# Fitting a minibinder to a bacterial phosphohexomutase

How does a small helical protein hold on to a surface that mixes oily side chains with polar groups and exposed backbone? Covering the hydrocarbon releases water, but any polar group covered along with it needs a new partner. That is the problem posed by this site on a bacterial alpha-D-phosphohexomutase alpha/beta/alpha domain-containing protein.

Target sequence: MDQSIFRAYDIRGKYPSQINAETVREVMPTIVKALAMPPKSPKTVVLGHDARLSSPELYEACIEALGKEKGVRVMQAGLITTPMLYFLVNKHKAAGGMVVTASHNPKEYNGLKMVRAGAIPVSGKDVLARMPKNGK

Starting binder, 77 residues: QVYPKELYEAAARWQIKLFTDLLDTGKYIKFAGGIDVNAFLEMLLDSLEEMKEEHKGNKEIQKKIEELEKKAKSLMQ

Every structure and outcome here comes from computer prediction, and none from an experiment. Each variant is made from and compared with the template, the best design up to that point, beginning with the starting binder.

## F31Y

What does a hydroxyl do on this ring in the binder's second helix? With F31Y, predicted binding is weaker. F31 lies against target F87 and hydrogen-bonds through its backbone to target N90. Tyrosine contacts target F87, N90 and K91, but that bond disappears, as does the contact of binder S47 with target P83. These losses may outweigh the wider reach.

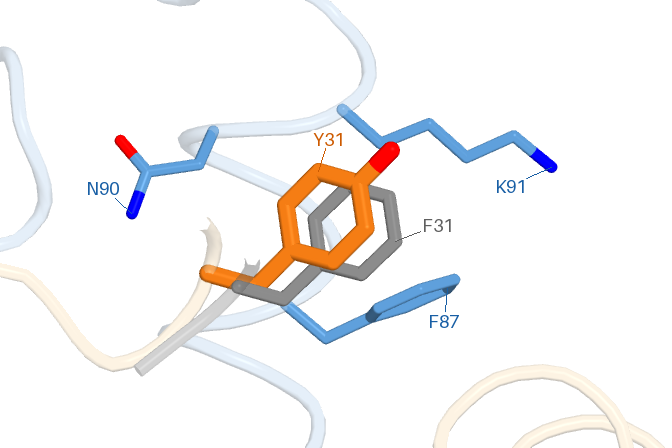
Close-up of F31Y with target F87, N90 and K91, showing the old side chain in gray, the new one in orange and target residues in blue. The close-ups each come from a single predicted structure, whose polar contacts are dashed; only those that persist from model to model count as bonds in the text.

## Y8V

Can valine stand in for tyrosine in the first helix? Y8V is predicted to be damaging. Y8 covers target A51 and L79, whereas the variant cannot be placed reliably on the target. Valine may be too short to span those nonpolar side chains.

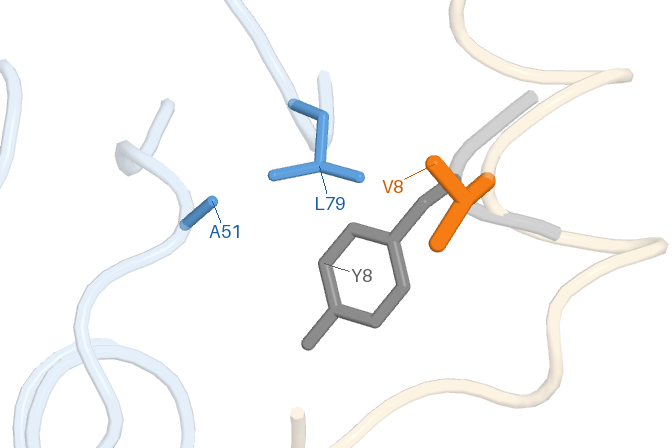
Close-up of Y8V with target A51 and L79.

## L22I

Does it matter where this first-helix side chain branches? L22I is predicted to be tolerated, with no real change. Both isomers rest against target F87, presumably offering its ring similar amounts of hydrocarbon. The template keeps leucine.

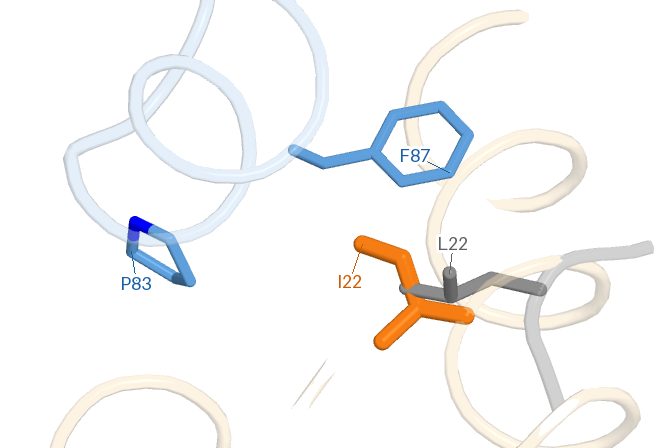
Close-up of L22I with target P83 and F87.

## Y3F

What happens when the binder's N-terminal loop gives up a hydroxyl? Y3F weakens predicted binding. Y3 sits against target H49 and P56, and with phenylalanine the binder's placement becomes uncertain. The tyrosine makes no modelled hydrogen bond to the target, so its contacts do not explain the difference.

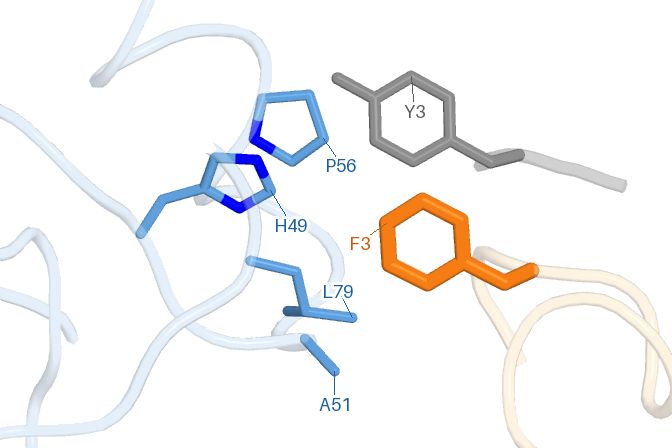
Close-up of Y3F with target H49, A51, P56 and L79.

## E50T

How about a shorter, neutral residue in the third helix? E50T leaves predicted binding essentially unchanged. Glutamate lies along target H104, while threonine only grazes target S103 and H104. That contact seems to contribute little in this template, which retains E50.

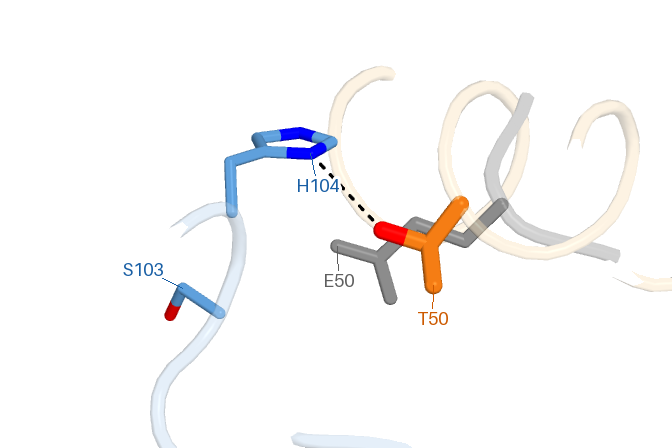
Close-up of E50T with target S103 and H104.

## A11L

What does extra hydrocarbon do at this point in the first helix? A11L is predicted to be severely damaging. A11 meets target L79 with just a methyl group, and the leucine variant has no dependable docking position. The likely inference is that the fit leaves no room for more.

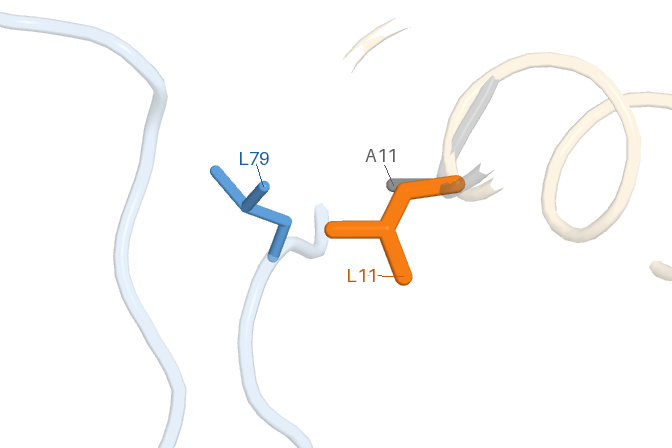
Close-up of A11L with target L79, the variant laid onto the earlier design's pose.

## Q15H

What if a polar ring replaces an amide in the first helix? With Q15H, predicted binding is much stronger. Q15 hydrogen-bonds to the backbone of target L79 and contacts target M84. Histidine keeps M84, but both leans on and hydrogen-bonds to target T81. Elsewhere, binder G34 gains a backbone-to-backbone hydrogen bond with target A119.

An imidazole offers a flat face and hydrogen-bonding nitrogens in one rigid group, which plausibly suits a spot where a threonine adjoins a methionine. This variant becomes the template.

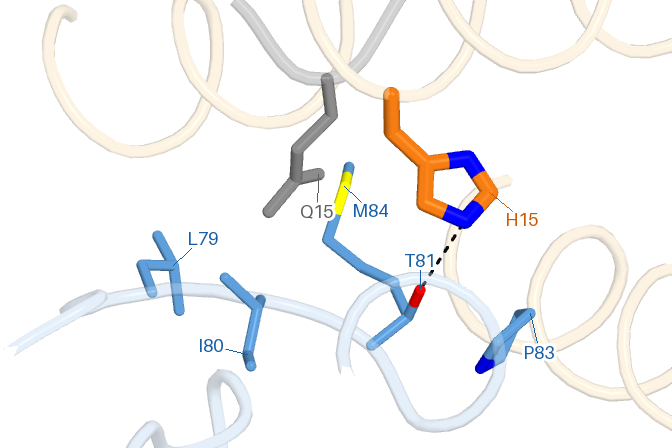
Close-up of Q15H with target L79, I80, T81, P83 and M84.

## V2M/Y8R/L22R/M43N

How does the binder respond to changes spread over its N-terminal loop and first and third helices? V2M/Y8R/L22R/M43N gives weaker predicted binding, and the binder docks differently.

Binder residue 2 lets go of target P56, and residue 8 moves from target A51 and L79 to M84. Binder R22 trades target F87 for hydrogen bonds to the backbone of G118 and A119. Where binder M43 covered target T82, P83 and Y86, asparagine contacts target Y9 and hydrogen-bonds to Y86. The new polar bonds apparently fail to repay the lost nonpolar fit, though no single mutation can be blamed.

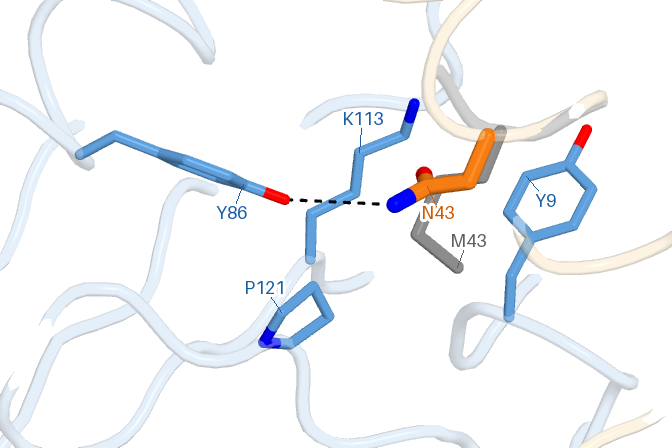
Close-up of M43N with target Y9, Y86, K113 and P121, the old binder laid onto the new pose.

## L18E

What does a negative charge do at position 18 of the first helix? L18E is predicted to be damaging. Leucine bridges target M84 and F87, while glutamate finds no lasting partner, probably because burying a carboxylate there is costly. The binder slips, separating its Y8 from target A51 and its F31 from target K91. Binder E50 also loses a hydrogen bond to the backbone of target H104.

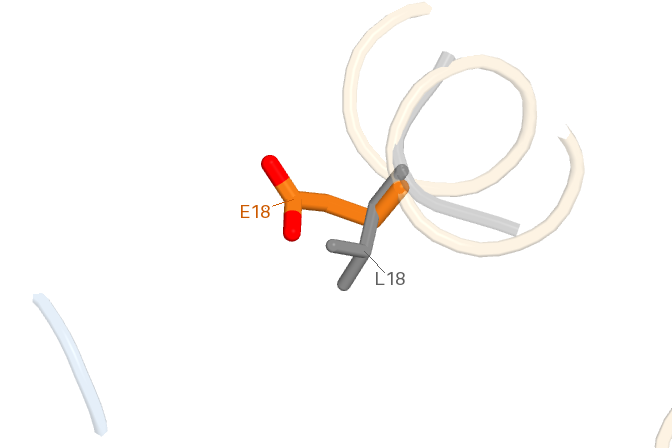
Close-up of L18E, the old binder laid onto the new pose, with no target residue near enough to draw.

## Y3L

Could an aliphatic side chain serve in the N-terminal loop? Predicted binding is far weaker with Y3L. Leucine does not maintain the tyrosine's contacts with target H49 and P56. As the binder moves, its V2 leaves target P56, its D46 leaves target H104, and its G34 loses the bond to target A119. Given Y3F as well, this position seems to need more than hydrophobicity.

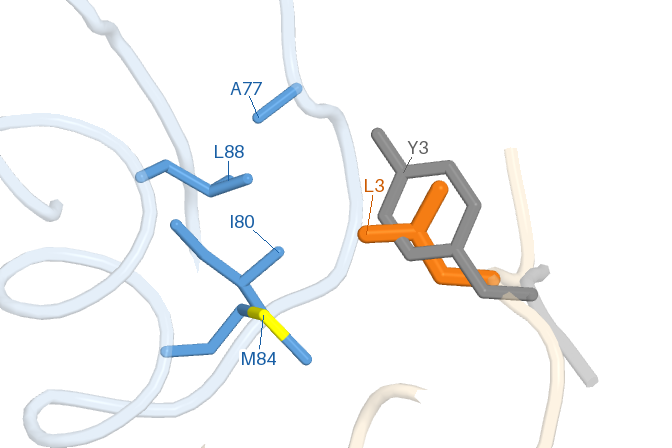
Close-up of Y3L with target A77, I80, M84 and L88, the old binder laid onto the new pose.

## L18Y

And an aromatic ring at position 18? L18Y makes predicted binding weaker. The binder settles in another arrangement, with tyrosine merely brushing target N90 and G118 instead of covering M84 and F87. Since glutamate also loses ground, leucine's compact shape and nonpolar character may both matter.

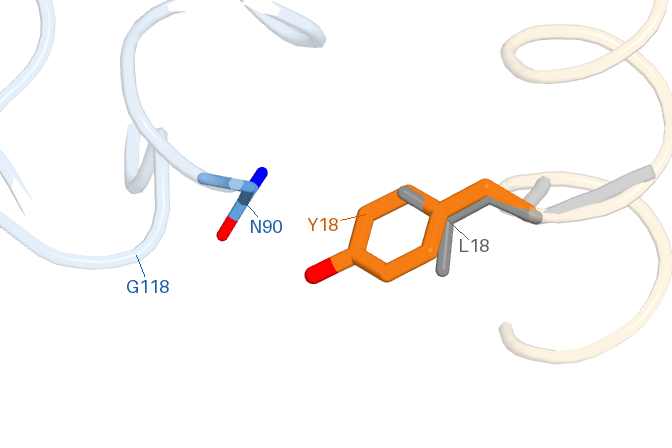
Close-up of L18Y with target N90 and G118, the old binder laid onto the new pose.

## L7V/F31V/I35D/F40D

What follows from two valines and two aspartates, distributed over all three helices and a loop? L7V/F31V/I35D/F40D is predicted to be highly damaging. In a changed docking arrangement, binder residue 7 goes from skimming target L79 to contacting M84, and residue 31 leaves target F87, N90 and K91 for P121.

Binder I35 had covered target Y86 and P121, and F40 target P83 and Y86, but neither aspartate holds a contact. Charge is a poor match for those rings, although the four effects cannot be separated.

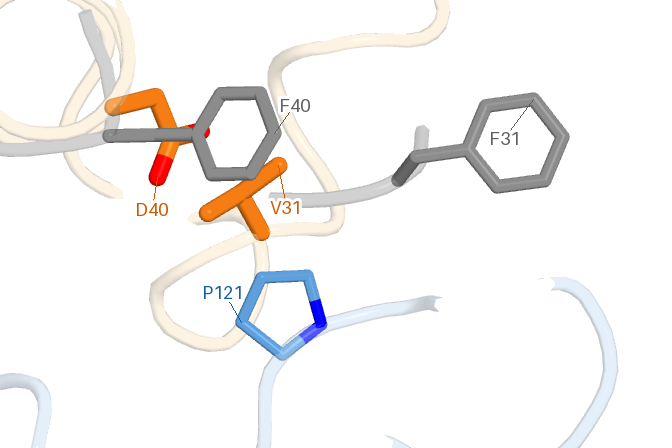
Close-up of F31V and F40D with target P121, the old binder laid onto the new pose.

## L22D

Can position 22 take a short acid? With L22D, predicted binding is much weaker. The leucine's contact with target F87 vanishes, aspartate finds no replacement, and the binder sits differently. Unlike isoleucine, a carboxylate offers a phenyl ring little in return for the water it must shed.

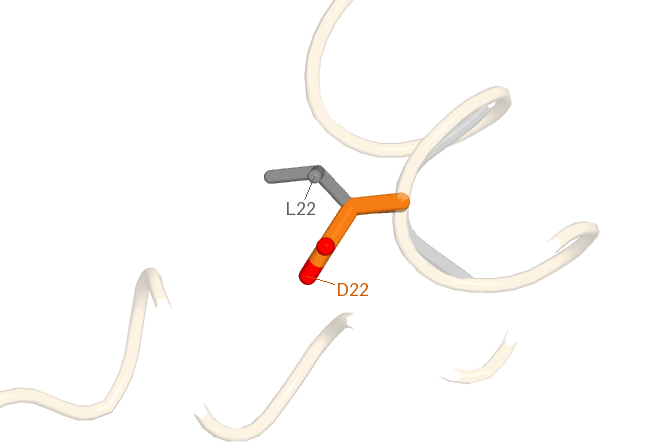
Close-up of L22D, the old binder laid onto the new pose, with no target residue near enough to draw.

## F31A

What if position 31 is pared back to a methyl group? F31A is predicted to be very damaging. In this template, phenylalanine reaches target F87, N90 and K91. Alanine only skims target I120 and P121 in a rearranged complex, suggesting that the ring helps fix the binder's orientation.

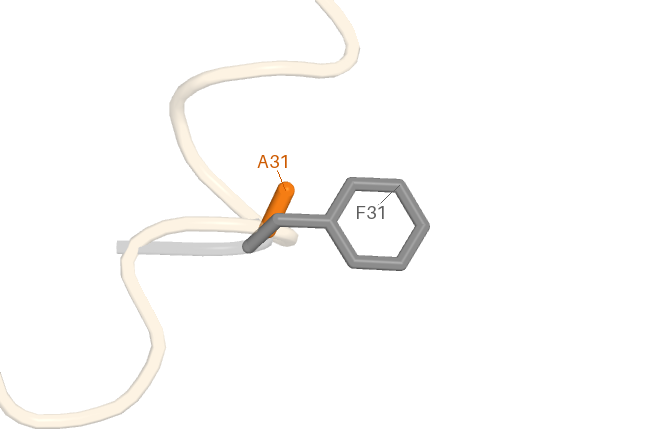
Close-up of F31A, the old binder laid onto the new pose, with no target residue near enough to draw.

## D46H

How does histidine fare in the third helix? D46H greatly weakens predicted binding. Aspartate lies beside target H104, whereas histidine ends up against target Y9 with the binder repositioned. A small acid may suit the neighbouring imidazole better than a second ring does, but no modelled hydrogen bond or salt bridge supports that idea.

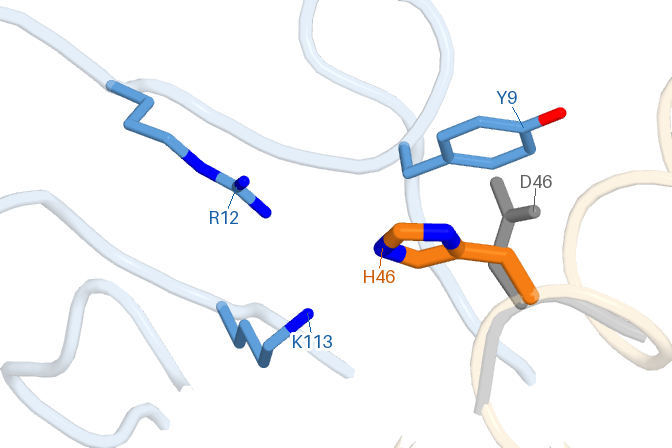
Close-up of D46H with target Y9, R12 and K113, the old binder laid onto the new pose.

## L22A

What about a small, uncharged residue at position 22? L22A is predicted to be damaging, though less so than aspartate. Alanine loses the contact with target F87, and the binder docks another way. Taken with L22I and L22D, this suggests that the position needs nonpolar bulk and that charge adds a further penalty.

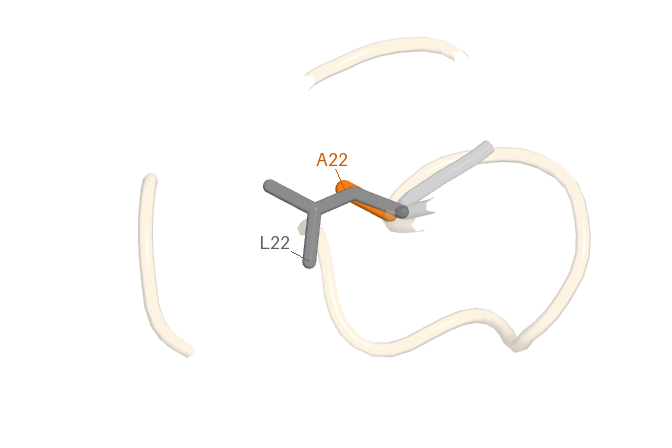
Close-up of L22A, the old binder laid onto the new pose, with no target residue near enough to draw.

## L7F

What does a ring do near the start of the first helix? Predicted binding is weaker with L7F. Phenylalanine makes fuller contact with target L79 than leucine's glancing touch, but binder Y3 comes away from target H49 and P56. The local gain seems to cost a more valuable contact.

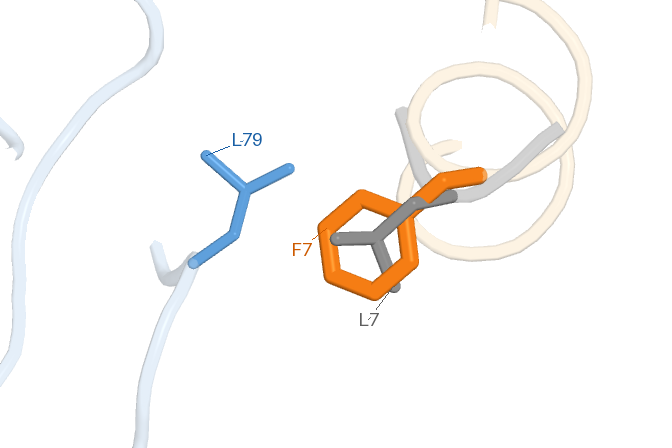
Close-up of L7F with target L79.

## F31Y/I35L/L44I/E54N

How do modest changes in the second helix, the following loop and the third helix add up? F31Y/I35L/L44I/E54N is predicted to be advantageous and becomes the template.

Binder Y31 keeps target F87, N90 and K91, while L35 keeps target Y86 but gives up P121. Binder I44 sits more fully against target P83 than leucine did, and residue 54 still only grazes target A51. Elsewhere, binder W14 and H15 gain contact with target I80, and H15 adds a hydrogen bond to the backbone of target T81.

The binder may simply seat better, but no one mutation can take the credit. F31Y alone weakened predicted binding in the starting binder, so its effect either depends on context or is outweighed here.

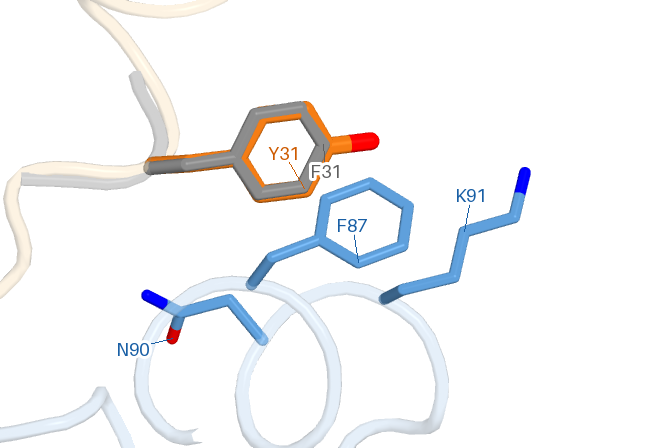
Close-up of F31Y with target F87, N90 and K91.

## Y3F/Y8W/G34L/F40L

What comes of altering three aromatic residues and a loop glycine together? With Y3F/Y8W/G34L/F40L, predicted binding is far weaker, and no trustworthy arrangement of the complex emerges.

In the template, binder Y3 contacts target H49 and P56, Y8 covers target A51 and L79, and F40 covers target P83 and Y86. Binder G34 bonds to the backbone of target A119, perhaps using a conformation that leucine would resist. Y3F was already unfavorable alone, but each mutation's share is unknown.

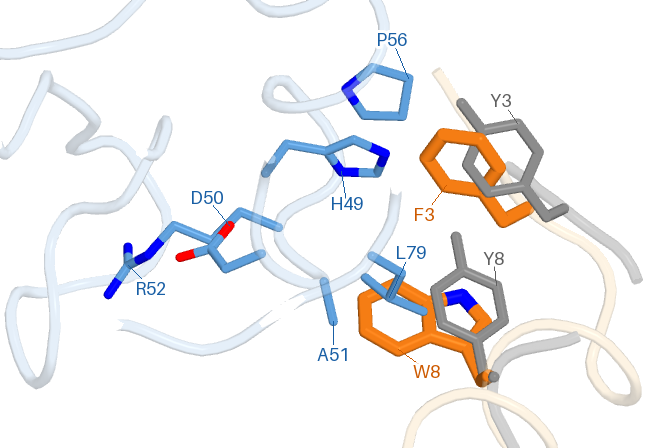
Close-up of Y8W and Y3F with target H49, A51, P56 and L79, the variant laid onto the earlier design's pose.

## The final design

The best design carries Q15H/F31Y/I35L/L44I/E54N. Its predicted binding is much stronger than the starting binder's, and its interface is modelled with confidence.

Final sequence: QVYPKELYEAAARWHIKLFTDLLDTGKYIKYAGGLDVNAFLEMILDSLEEMKENHKGNKEIQKKIEELEKKAKSLMQ

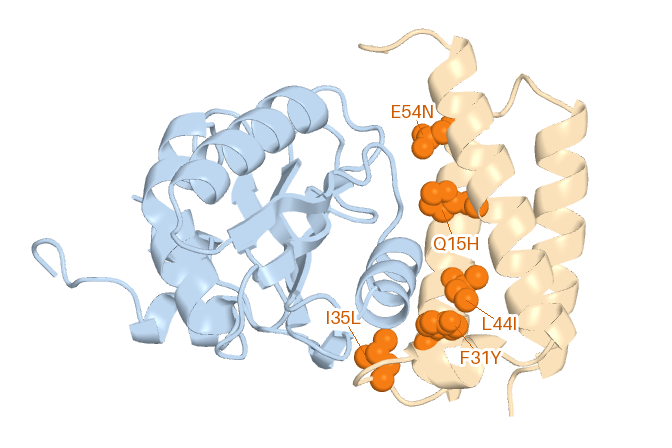
The whole final complex, with the target in pale blue, the binder in pale orange and side chains that differ from the start as orange spheres.

## What this target wants

The predictions favor closely fitted nonpolar cover for the target helix bearing P83, M84, Y86 and F87. On the binder, that means leucine at 18, leucine or isoleucine at 22, and an aromatic ring at 31. Binder W14, F19, L35, F40, M43 and I44 complete the cover, though none is tested alone.

At the polar edge, the clearest predicted gain comes from binder H15, which combines ring contact with hydrogen bonding to target T81. Binder G34 adds a backbone bond to target A119, and D46 is preferred over histidine beside target H104. Around target L79, the predictions favor binder L7, Y8 and a small A11, with Y3 reaching target H49 and P56.

They disfavor acids at binder positions 18 and 22, extra bulk at 7, 11 or 18, and smaller side chains at 3, 8, 22 or 31. A new contact is no gain in itself if making it pulls the rest of the binder out of place.